# Reading a minibinder's interface with dihydroneopterin aldolase

The surface in question belongs to a bacterial 7,8-dihydroneopterin aldolase, and it combines a short helix, exposed strands and neighboring loops. A 77-residue minibinder lays two helices across it. All structures and binding effects here are computed estimates, and none has been tested at the bench.

Target sequence: MDRPQALNTQRKREDRDVTIGTTGLKNLRVDCVVGVYDYERAAAQPVLFDIELDYDFAAAAGSDAIGDAIDYDRAATAVTALVQERQFALLESMAEAVAARLLDEMPPVQIVRLEIRKPQAVPAAAGAFVRVERTRV

Starting binder: DEEDRRRAEEFIRRTSEQIRATARALARLREEAARAGGEERERLEARIREYREHLRSLRSTWRQMVEYYARLERRRR

Predicted starting complex, target first:
């Protein structure tokens, strides 16, 4: 009698991991004050966000109800308000705060991945950036 | 101080160059959209909206920094 339970268990774990979906925002633009220099404190500049949010699609896929899906308009609003209010000095501090706010605002999200770009930062480059990943604990 | 004034001046010049580059790219997108139809035109129109918004942001940044620079110049006297 064949016992494929070990294979089935591994397939179920891998299939479940594969069924977690990603939603997000590409190139979200926020005009905000960011940077350590005095001139940087004096003017808002465009900062760009790529945001990825991993969550279990099961409820939204089953109901086709917007209330069961991640509200990326709410995510964009929360990020915009946070970075404009806080006027961060460092992109690292901004990234940590934004990731934490997204997890807090959207309980179903399991993983947040961010890239934040400051296009005006370095004359010799297309800009400076930070990238972080945060998992719900 | 004088170092911050130099950084602000350089920032203004860099932002001006980006405004011009963005405006040129926007003009080319509009020419392409004028010749396109259907879904290609819709995709180009979405990019045109994105570039217009970015250009507006750059101009706002430029204006604020020019105003800041003018305040620094008044203090030097």
């Amino acid at each position: 009698m064949d016992r494929p339970q070990a294979l089935n268990t591994q397939r179920k774990r891998e299939d479940r991991d594969v069924t977690i979906g990603t939603t997000g925002l590409k190139n979200l633009r926020v005009d905000c004050v960011v940077g350590v220099y005095d001139y940087e404190r004096a003017a808002a500049q465009p900062v760009l966000f790529d945001i990825e949010l991993d969550y279990d699609f099961a409820a939204a896929a089953g109901s086709d109800a917007i209330g069961d899906a991640i509200d990326y308009d709410r995510a964009a609003t929360a990020v915009t308000a946070l970075v404009q209010e806080r006027q961060f000095a460092l992109l690292e501090s901004m990234a940590e705060a934004v990731a934490a706010r997204l997890l807090d605002e959207m309980p179903p999200v399991q993983i947040v991945r961010l890239e934040i770009r400051k296009p005006q930062a370095v004359p010799a480059a297309a800009g400076a950036f930070v990238r972080v990943e945060r998992t719900r604990v | 101080d004088e170092e911050d004034r130099r950084r602000a001046e350089e920032f203004i010049r860099r932002t001006s160059e980006q405004i011009r580059a963005t405006a040129r790219a926007l003009a080319r997108l509009r020419e392409e959209a004028a010749r396109a139809g259907g879904e290609e035109r819709e995709r180009l129109e979405a990019r045109i909206r994105e570039y217009r918004e970015h250009l507006r942001s750059l101009r706002s940044t430029w204006r604020q920094m020019v105003e800041y620079y003018a305040r620094l110049e008044r203090r030097r006297r």

Binder helix 1 runs from the target's Tyr39 to the loop carrying Gln120. Helix 2 crosses the strands at Arg29 and Pro46, then returns to Tyr39. Each mutant is compared with the parent sequence, meaning the best design so far.

## The Asp38 and Tyr39 patch

Predicted binding verdict, Asp4Asn in the binder: sharply worsened. Asp4, early in helix 1, rests against the target's Asp38 and Tyr39 and hydrogen-bonds to the Tyr39 backbone. Removing a negative charge beside Asp38 sounds helpful, yet the mutant cannot be placed reliably on the target. That backbone bond may favor a charged acceptor.

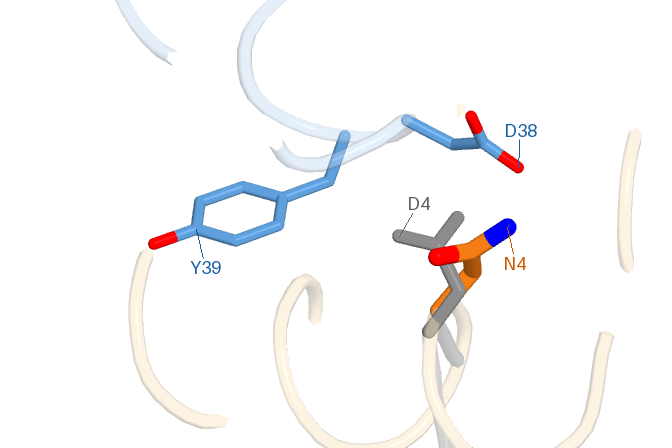
Asp4Asn, overlaid on the parent pose near Asp38 and Tyr39, with the old side chain gray, the new one orange and target residues blue. Here and below, any dashes link polar atoms that lie close in one sampled model; the text counts only contacts that most of the models share.

In silico, Asp4Asn + Arg74Ala should greatly lower affinity for the target. Arg74, late in helix 2, has no lasting target contact, and trimming it does not restore a dependable pose. The loss of Asp4 could account for the whole result.

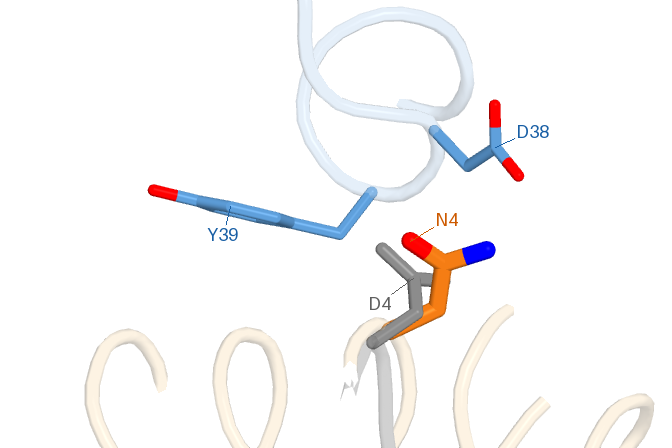
Asp4Asn, overlaid on the parent pose beside target Asp38 and Tyr39.

## The edges of the Gln120 loop

Here's what Leu58Ala does to this binder: it lowers predicted affinity. Leu58, on helix 2, only grazes the target's Pro46 and Gln120, but with alanine the docking becomes uncertain. Its bulk may fill space at the interface or support the binder's fold.

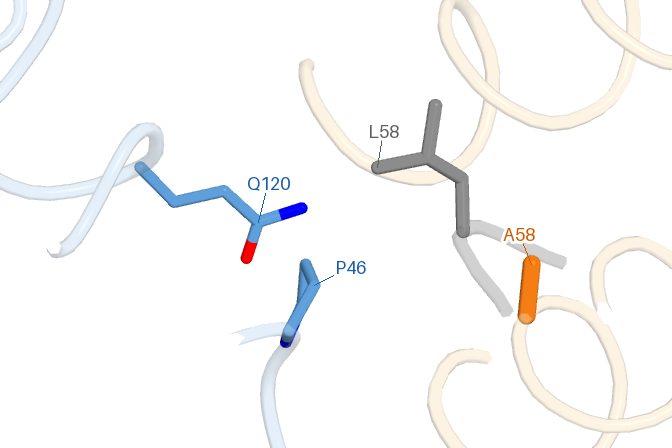
Leu58Ala with target Pro46 and Gln120.

Basically, Arg14Gln pushes predicted binding steeply downward. Arg14 extends from helix 1 to lie against the target's Pro123. With the shorter, neutral glutamine, no convincing complex emerges, so this particular parent may depend on arginine's reach.

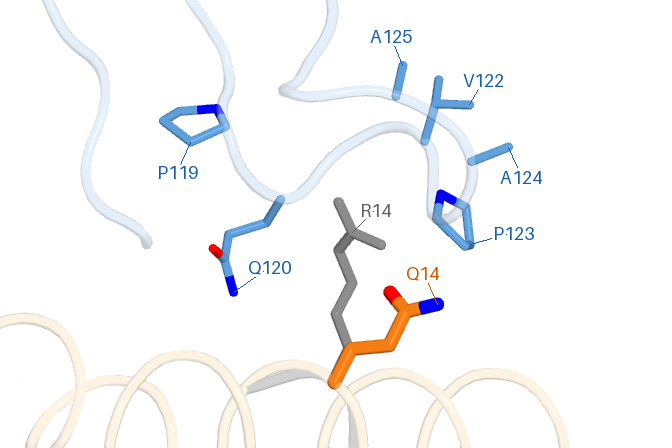
Arg14Gln, overlaid on the parent pose near target Pro119, Gln120 and Pro123.

Arg59Ala appears, in the model, to badly impair binding to the target. Arg59 sits on helix 2 without any persistent target contact, so the interface does not explain why the mutant's pose becomes unreliable.

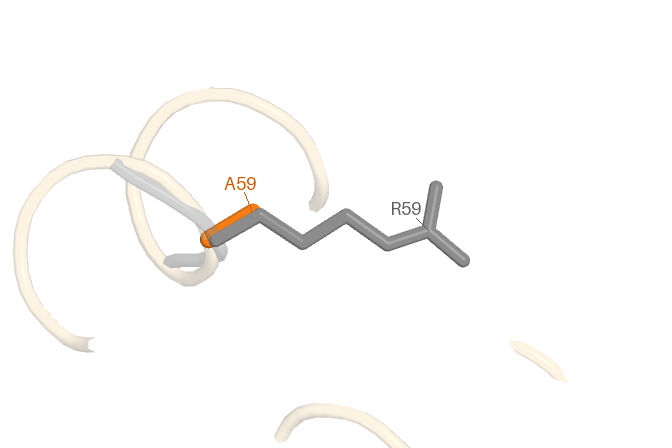
Arg59Ala, overlaid on the parent pose, with no target residue close enough to draw.

Predicted binding verdict, Gln18Glu + His54Glu in the binder: much worsened. Gln18 on helix 1 hydrogen-bonds to the target's Gln120, while His54 on helix 2 leans on Arg29 and Pro46. The pair trades a hydrogen-bond donor and a ring for carboxylates, and the pose is left unresolved. Either change could be responsible.

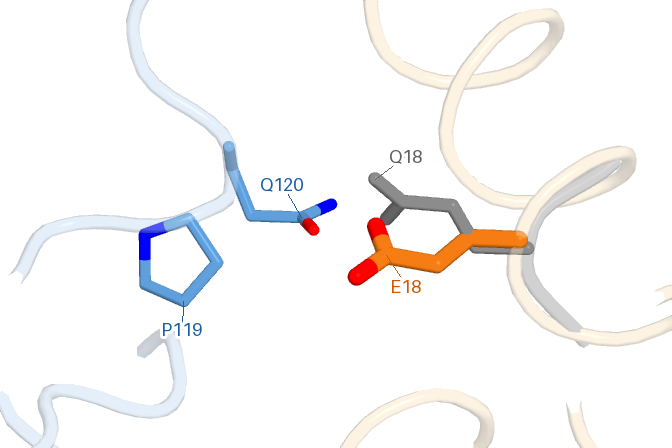
Gln18Glu, overlaid on the parent pose beside target Pro119 and Gln120.

## Along helix 2

In silico, Tyr68Ile should lower affinity for the target substantially. Tyr68 covers the target's Tyr39 and Ala42. Branched isoleucine is still hydrophobic but yields no trustworthy pose, which suggests that this patch needs the breadth of a ring.

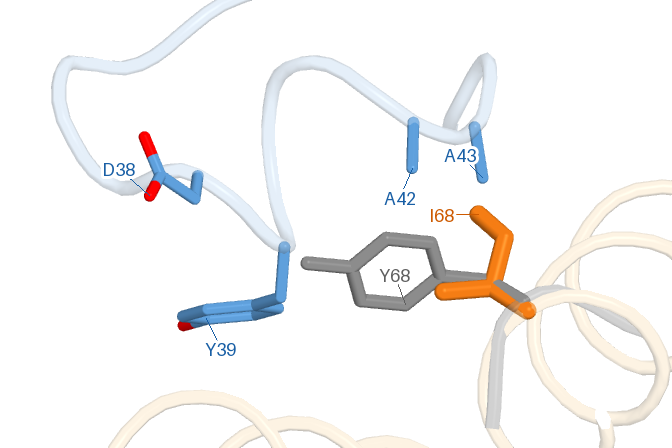
Tyr68Ile, overlaid on the parent pose near target Asp38, Tyr39, Ala42 and Ala43.

Here's what Leu58Phe + Met65Leu does to this binder: it cuts predicted affinity severely. Leu58 brushes the target's Pro46 and Gln120, and flexible Met65 nestles against Tyr39. Both replacements stay hydrophobic, so shape may be why the docking becomes doubtful, though neither is tested alone.

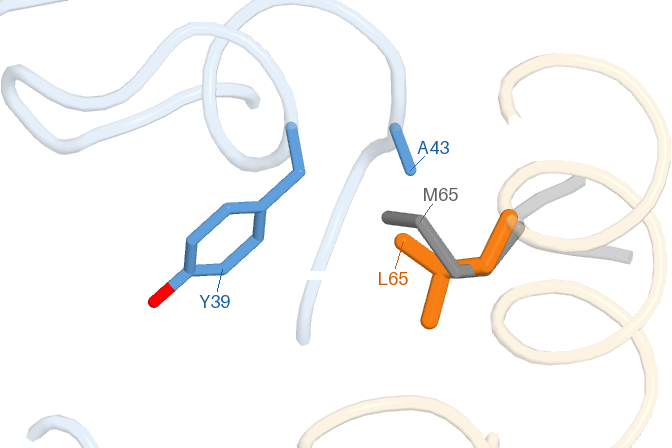
Met65Leu with target Tyr39 and Ala43.

Basically, Asp4Gln + Leu58Arg pushes modeled binding far downward. Glutamine removes the carboxylate that meets the target's Tyr39 backbone, and arginine brings charge to a nonpolar position near Pro46. No clear pose results. Both positions have already proved sensitive, so the blame cannot be divided.

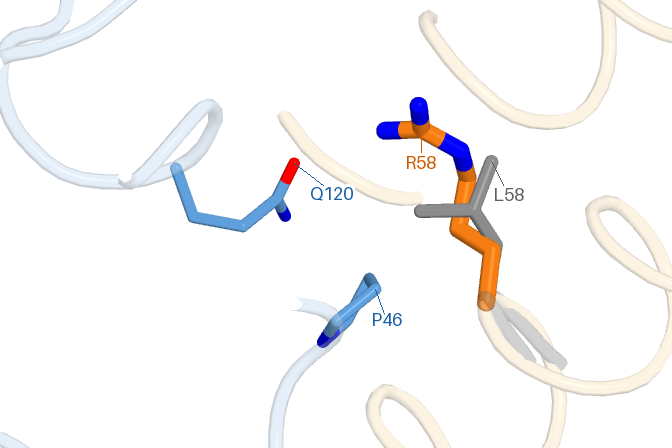
Leu58Arg, overlaid on the parent pose near target Pro46 and Gln120.

Ser57Glu + Thr61Val appears to strongly impair predicted binding to the target. Ser57 hydrogen-bonds to the target's Asp31 and touches Pro46, while Thr61 bonds to the Ala44 backbone and lies against Gln45. Glutamate would confront Asp31 with like charge, and valine has no hydroxyl. Either could explain the uncertain placement.

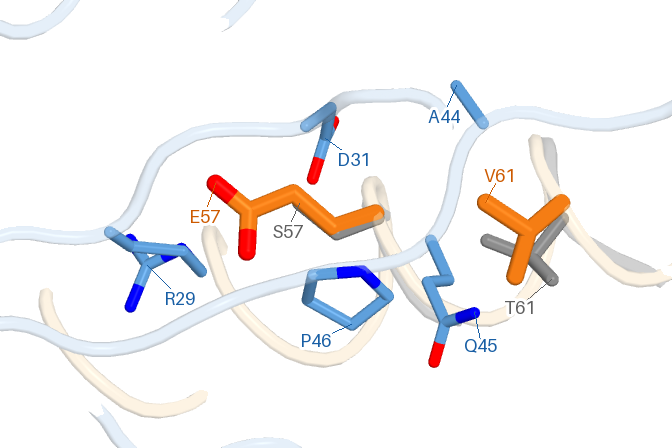
Ser57Glu + Thr61Val, overlaid on the parent pose by target Arg29, Asp31, Ala44, Gln45 and Pro46.

## Across both helices

Predicted binding verdict, Gln18Met + His54Phe in the binder: greatly improved. Met18 rests on the target's Gln120 where glutamine made a hydrogen bond. Phe54 keeps histidine's contact with Pro46, gives up Arg29 and reaches Pro119, while binder Leu58 now settles against Gln120. Prolines make good partners for aromatic rings, so better nonpolar packing is a plausible cause, although the substitutions are not separated. Both enter the parent sequence.

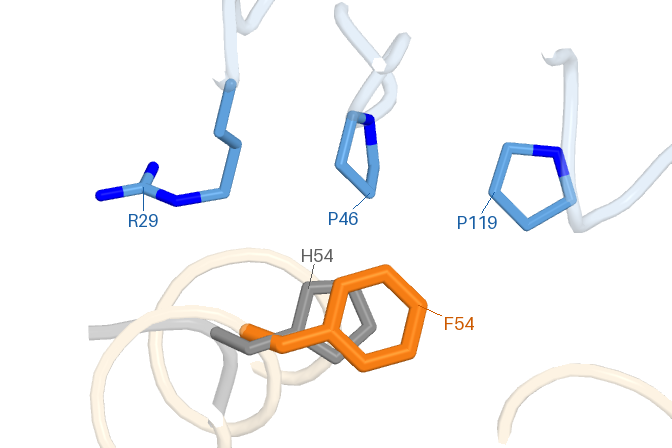
His54Phe with target Arg29, Pro46 and Pro119.

In silico, Arg7Tyr + Thr15Tyr should markedly lower affinity for the target. On helix 1, Arg7 lies along the target's Tyr37 and Tyr39, and Thr15 hydrogen-bonds to Gln120. The mutant has no dependable pose, perhaps because a rigid ring cannot mimic flexible arginine or fit threonine's small space.

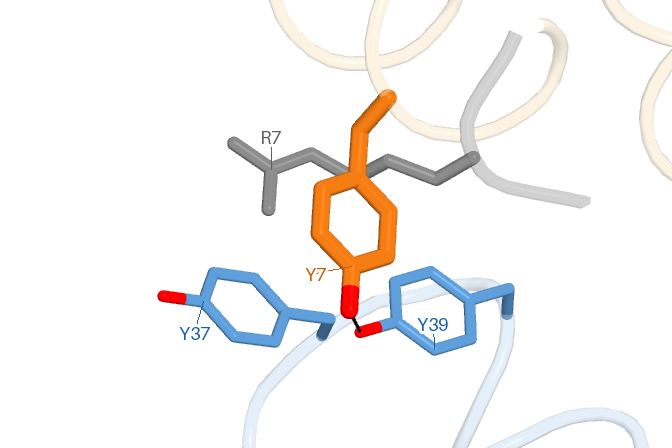
Arg7Tyr with target Tyr37 and Tyr39.

Here's what Asp4Ser + Thr61Glu does to this binder: it lowers predicted affinity drastically. The original residues hydrogen-bond to the target backbone at Tyr39 and Ala44, respectively. Serine is shorter than aspartate, and charged glutamate lacks threonine's hydroxyl, so the ill-defined pose may reflect losing either anchor.

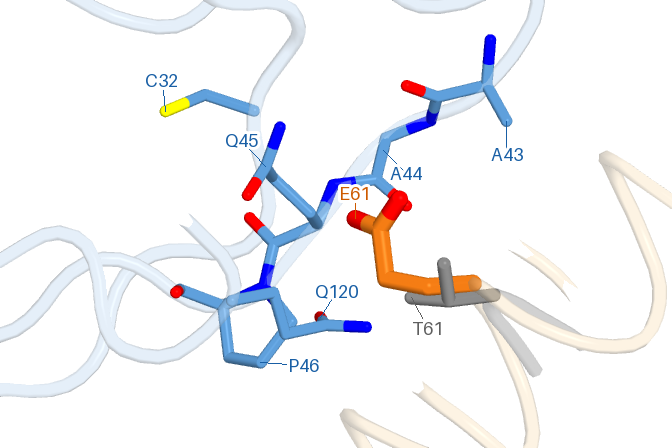
Thr61Glu, overlaid on the parent pose near target Ala43, Ala44, Gln45 and Pro46.

Basically, Trp62Tyr pushes predicted binding nowhere. Neither aromatic residue keeps a contact with the target from this helix 2 position, which fits the roughly even result. The parent sequence retains tryptophan.

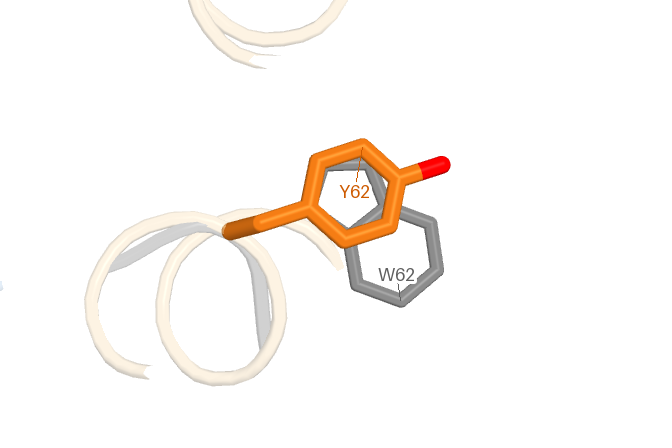
Trp62Tyr, with no target residue close enough to draw.

## The Gln120 loop and the Arg29 strand

Arg14Gln appears, in the current parent sequence, to improve predicted binding to the target. Here Arg14 bonds to the target's Gln120 backbone and touches Pro123, whereas Gln14 simply rests against Gln120. Those contacts do not explain the gain. The same substitution was very damaging earlier, so its effect seems to depend on the background, which now includes Met18 and Phe54. Gln14 is carried forward.

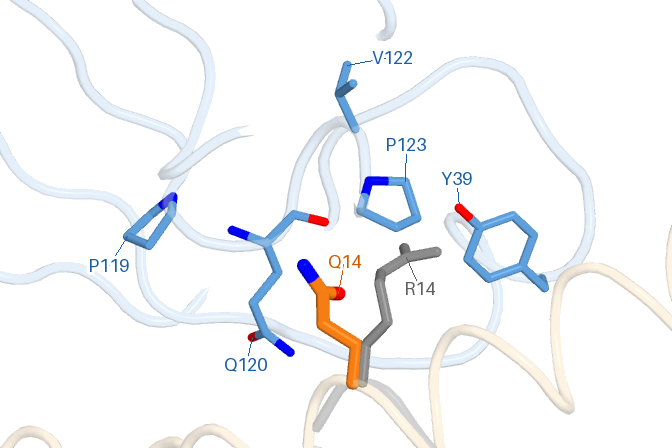
Arg14Gln with target Tyr39, Pro119, Gln120, Val122 and Pro123.

Predicted binding verdict, Ser57Trp + Gln64Trp in the binder: heavily worsened. Ser57 now hydrogen-bonds to both Arg29 and Asp31 on the target, while Gln64 touches Ala43 and bonds to the Ala44 backbone. The tryptophans leave no credible pose, probably by crowding or breaking these polar contacts, though their separate effects are unknown.

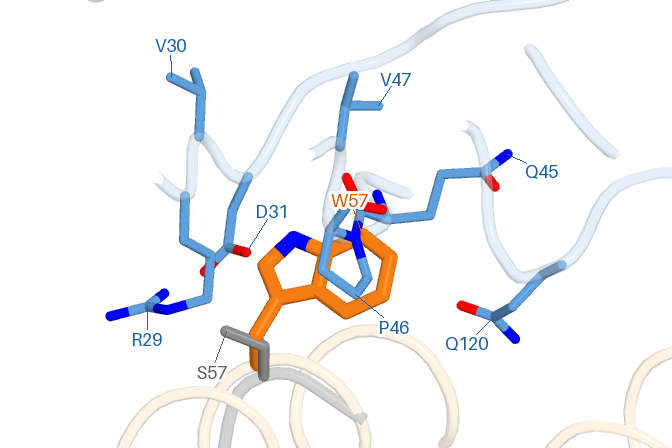
Ser57Trp, overlaid on the parent pose near target Arg29, Asp31, Gln45 and Pro46.

In silico, Met18Gln + Glu53Gly should raise affinity for the target. Where methionine lay against the target's Pro119 and Gln120, the restored Gln18 hydrogen-bonds to the Pro119 backbone and to Gln120. On helix 2, Gly53 exchanges a salt bridge with Arg29 for a hydrogen bond from its own backbone. Binder Gln14 loses its packing against Gln120.

The new hydrogen bonds may outweigh these losses, but neither substitution can claim the gain alone. Both join the parent sequence. Since methionine proves dispensable, Phe54 looks the likelier source of the earlier jump.

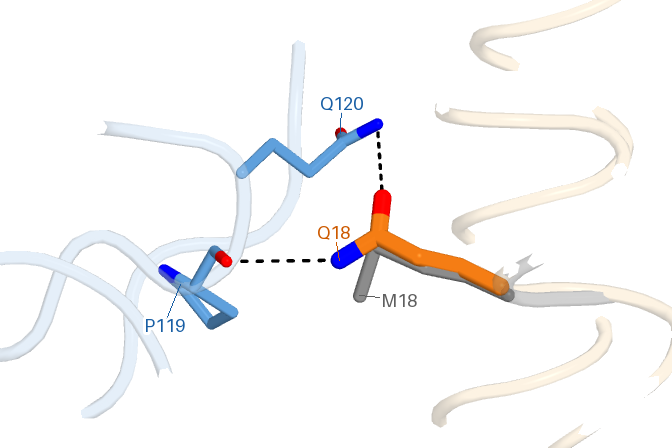
Met18Gln with target Pro119 and Gln120.

## Helix 1 at Tyr39

Here's what Ala8Leu does to this binder: it lowers predicted affinity steeply. Ala8 scarcely reaches the target's Tyr39. Leucine does press against it, and binder Met65 gains contact with Ala43, but Asp4 loses its packing on Asp38 and Tyr39 along with its backbone hydrogen bond. The extra bulk seems to pry that anchor away, so alanine stays.

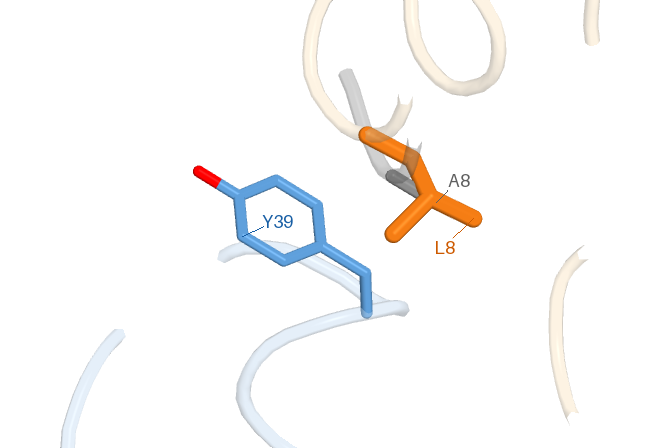
Ala8Leu with target Tyr39.

## The interface as a whole

The best design carries Arg14Gln + Glu53Gly + His54Phe, with position 18 back at glutamine. Its modeled pose is confident, and it is predicted to bind far better than the starting binder.

Final binder: DEEDRRRAEEFIRQTSEQIRATARALARLREEAARAGGEERERLEARIREYRGFLRSLRSTWRQMVEYYARLERRRR

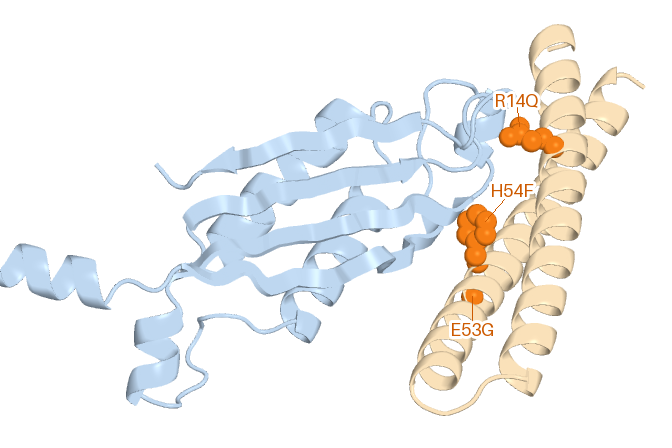
The final complex, with the target pale blue, the binder pale orange and side chains that differ from the start as orange spheres.

Around the target's Tyr39, the predictions favor aspartate at binder position 4, a small residue at 8 and an aromatic ring at 68. Arg7, Phe11 and Met65 complete that cover. At the Gln120 loop, they favor neutral hydrogen-bonding residues: Thr15, Gln18 and, in the later background, Gln14, which in the final model bonds to the Gln120 backbone and touches Pro123.

Along helix 2, the favored arrangement has Phe54 against the target's Pro46 and Pro119, Leu58 against Gln120, and Gly53 offering its backbone to Arg29. Small hydroxyl side chains at 57 and 61, together with Gln64, bond to Arg29, Asp31 and the Ala44 backbone.

The predictions disfavor neutralizing Asp4, enlarging Ala8, shrinking Leu58 or removing Arg59, despite its lack of lasting target contact. Evidence from paired substitutions also warns against placing large rings or new negative charges at the hydrogen-bonding positions.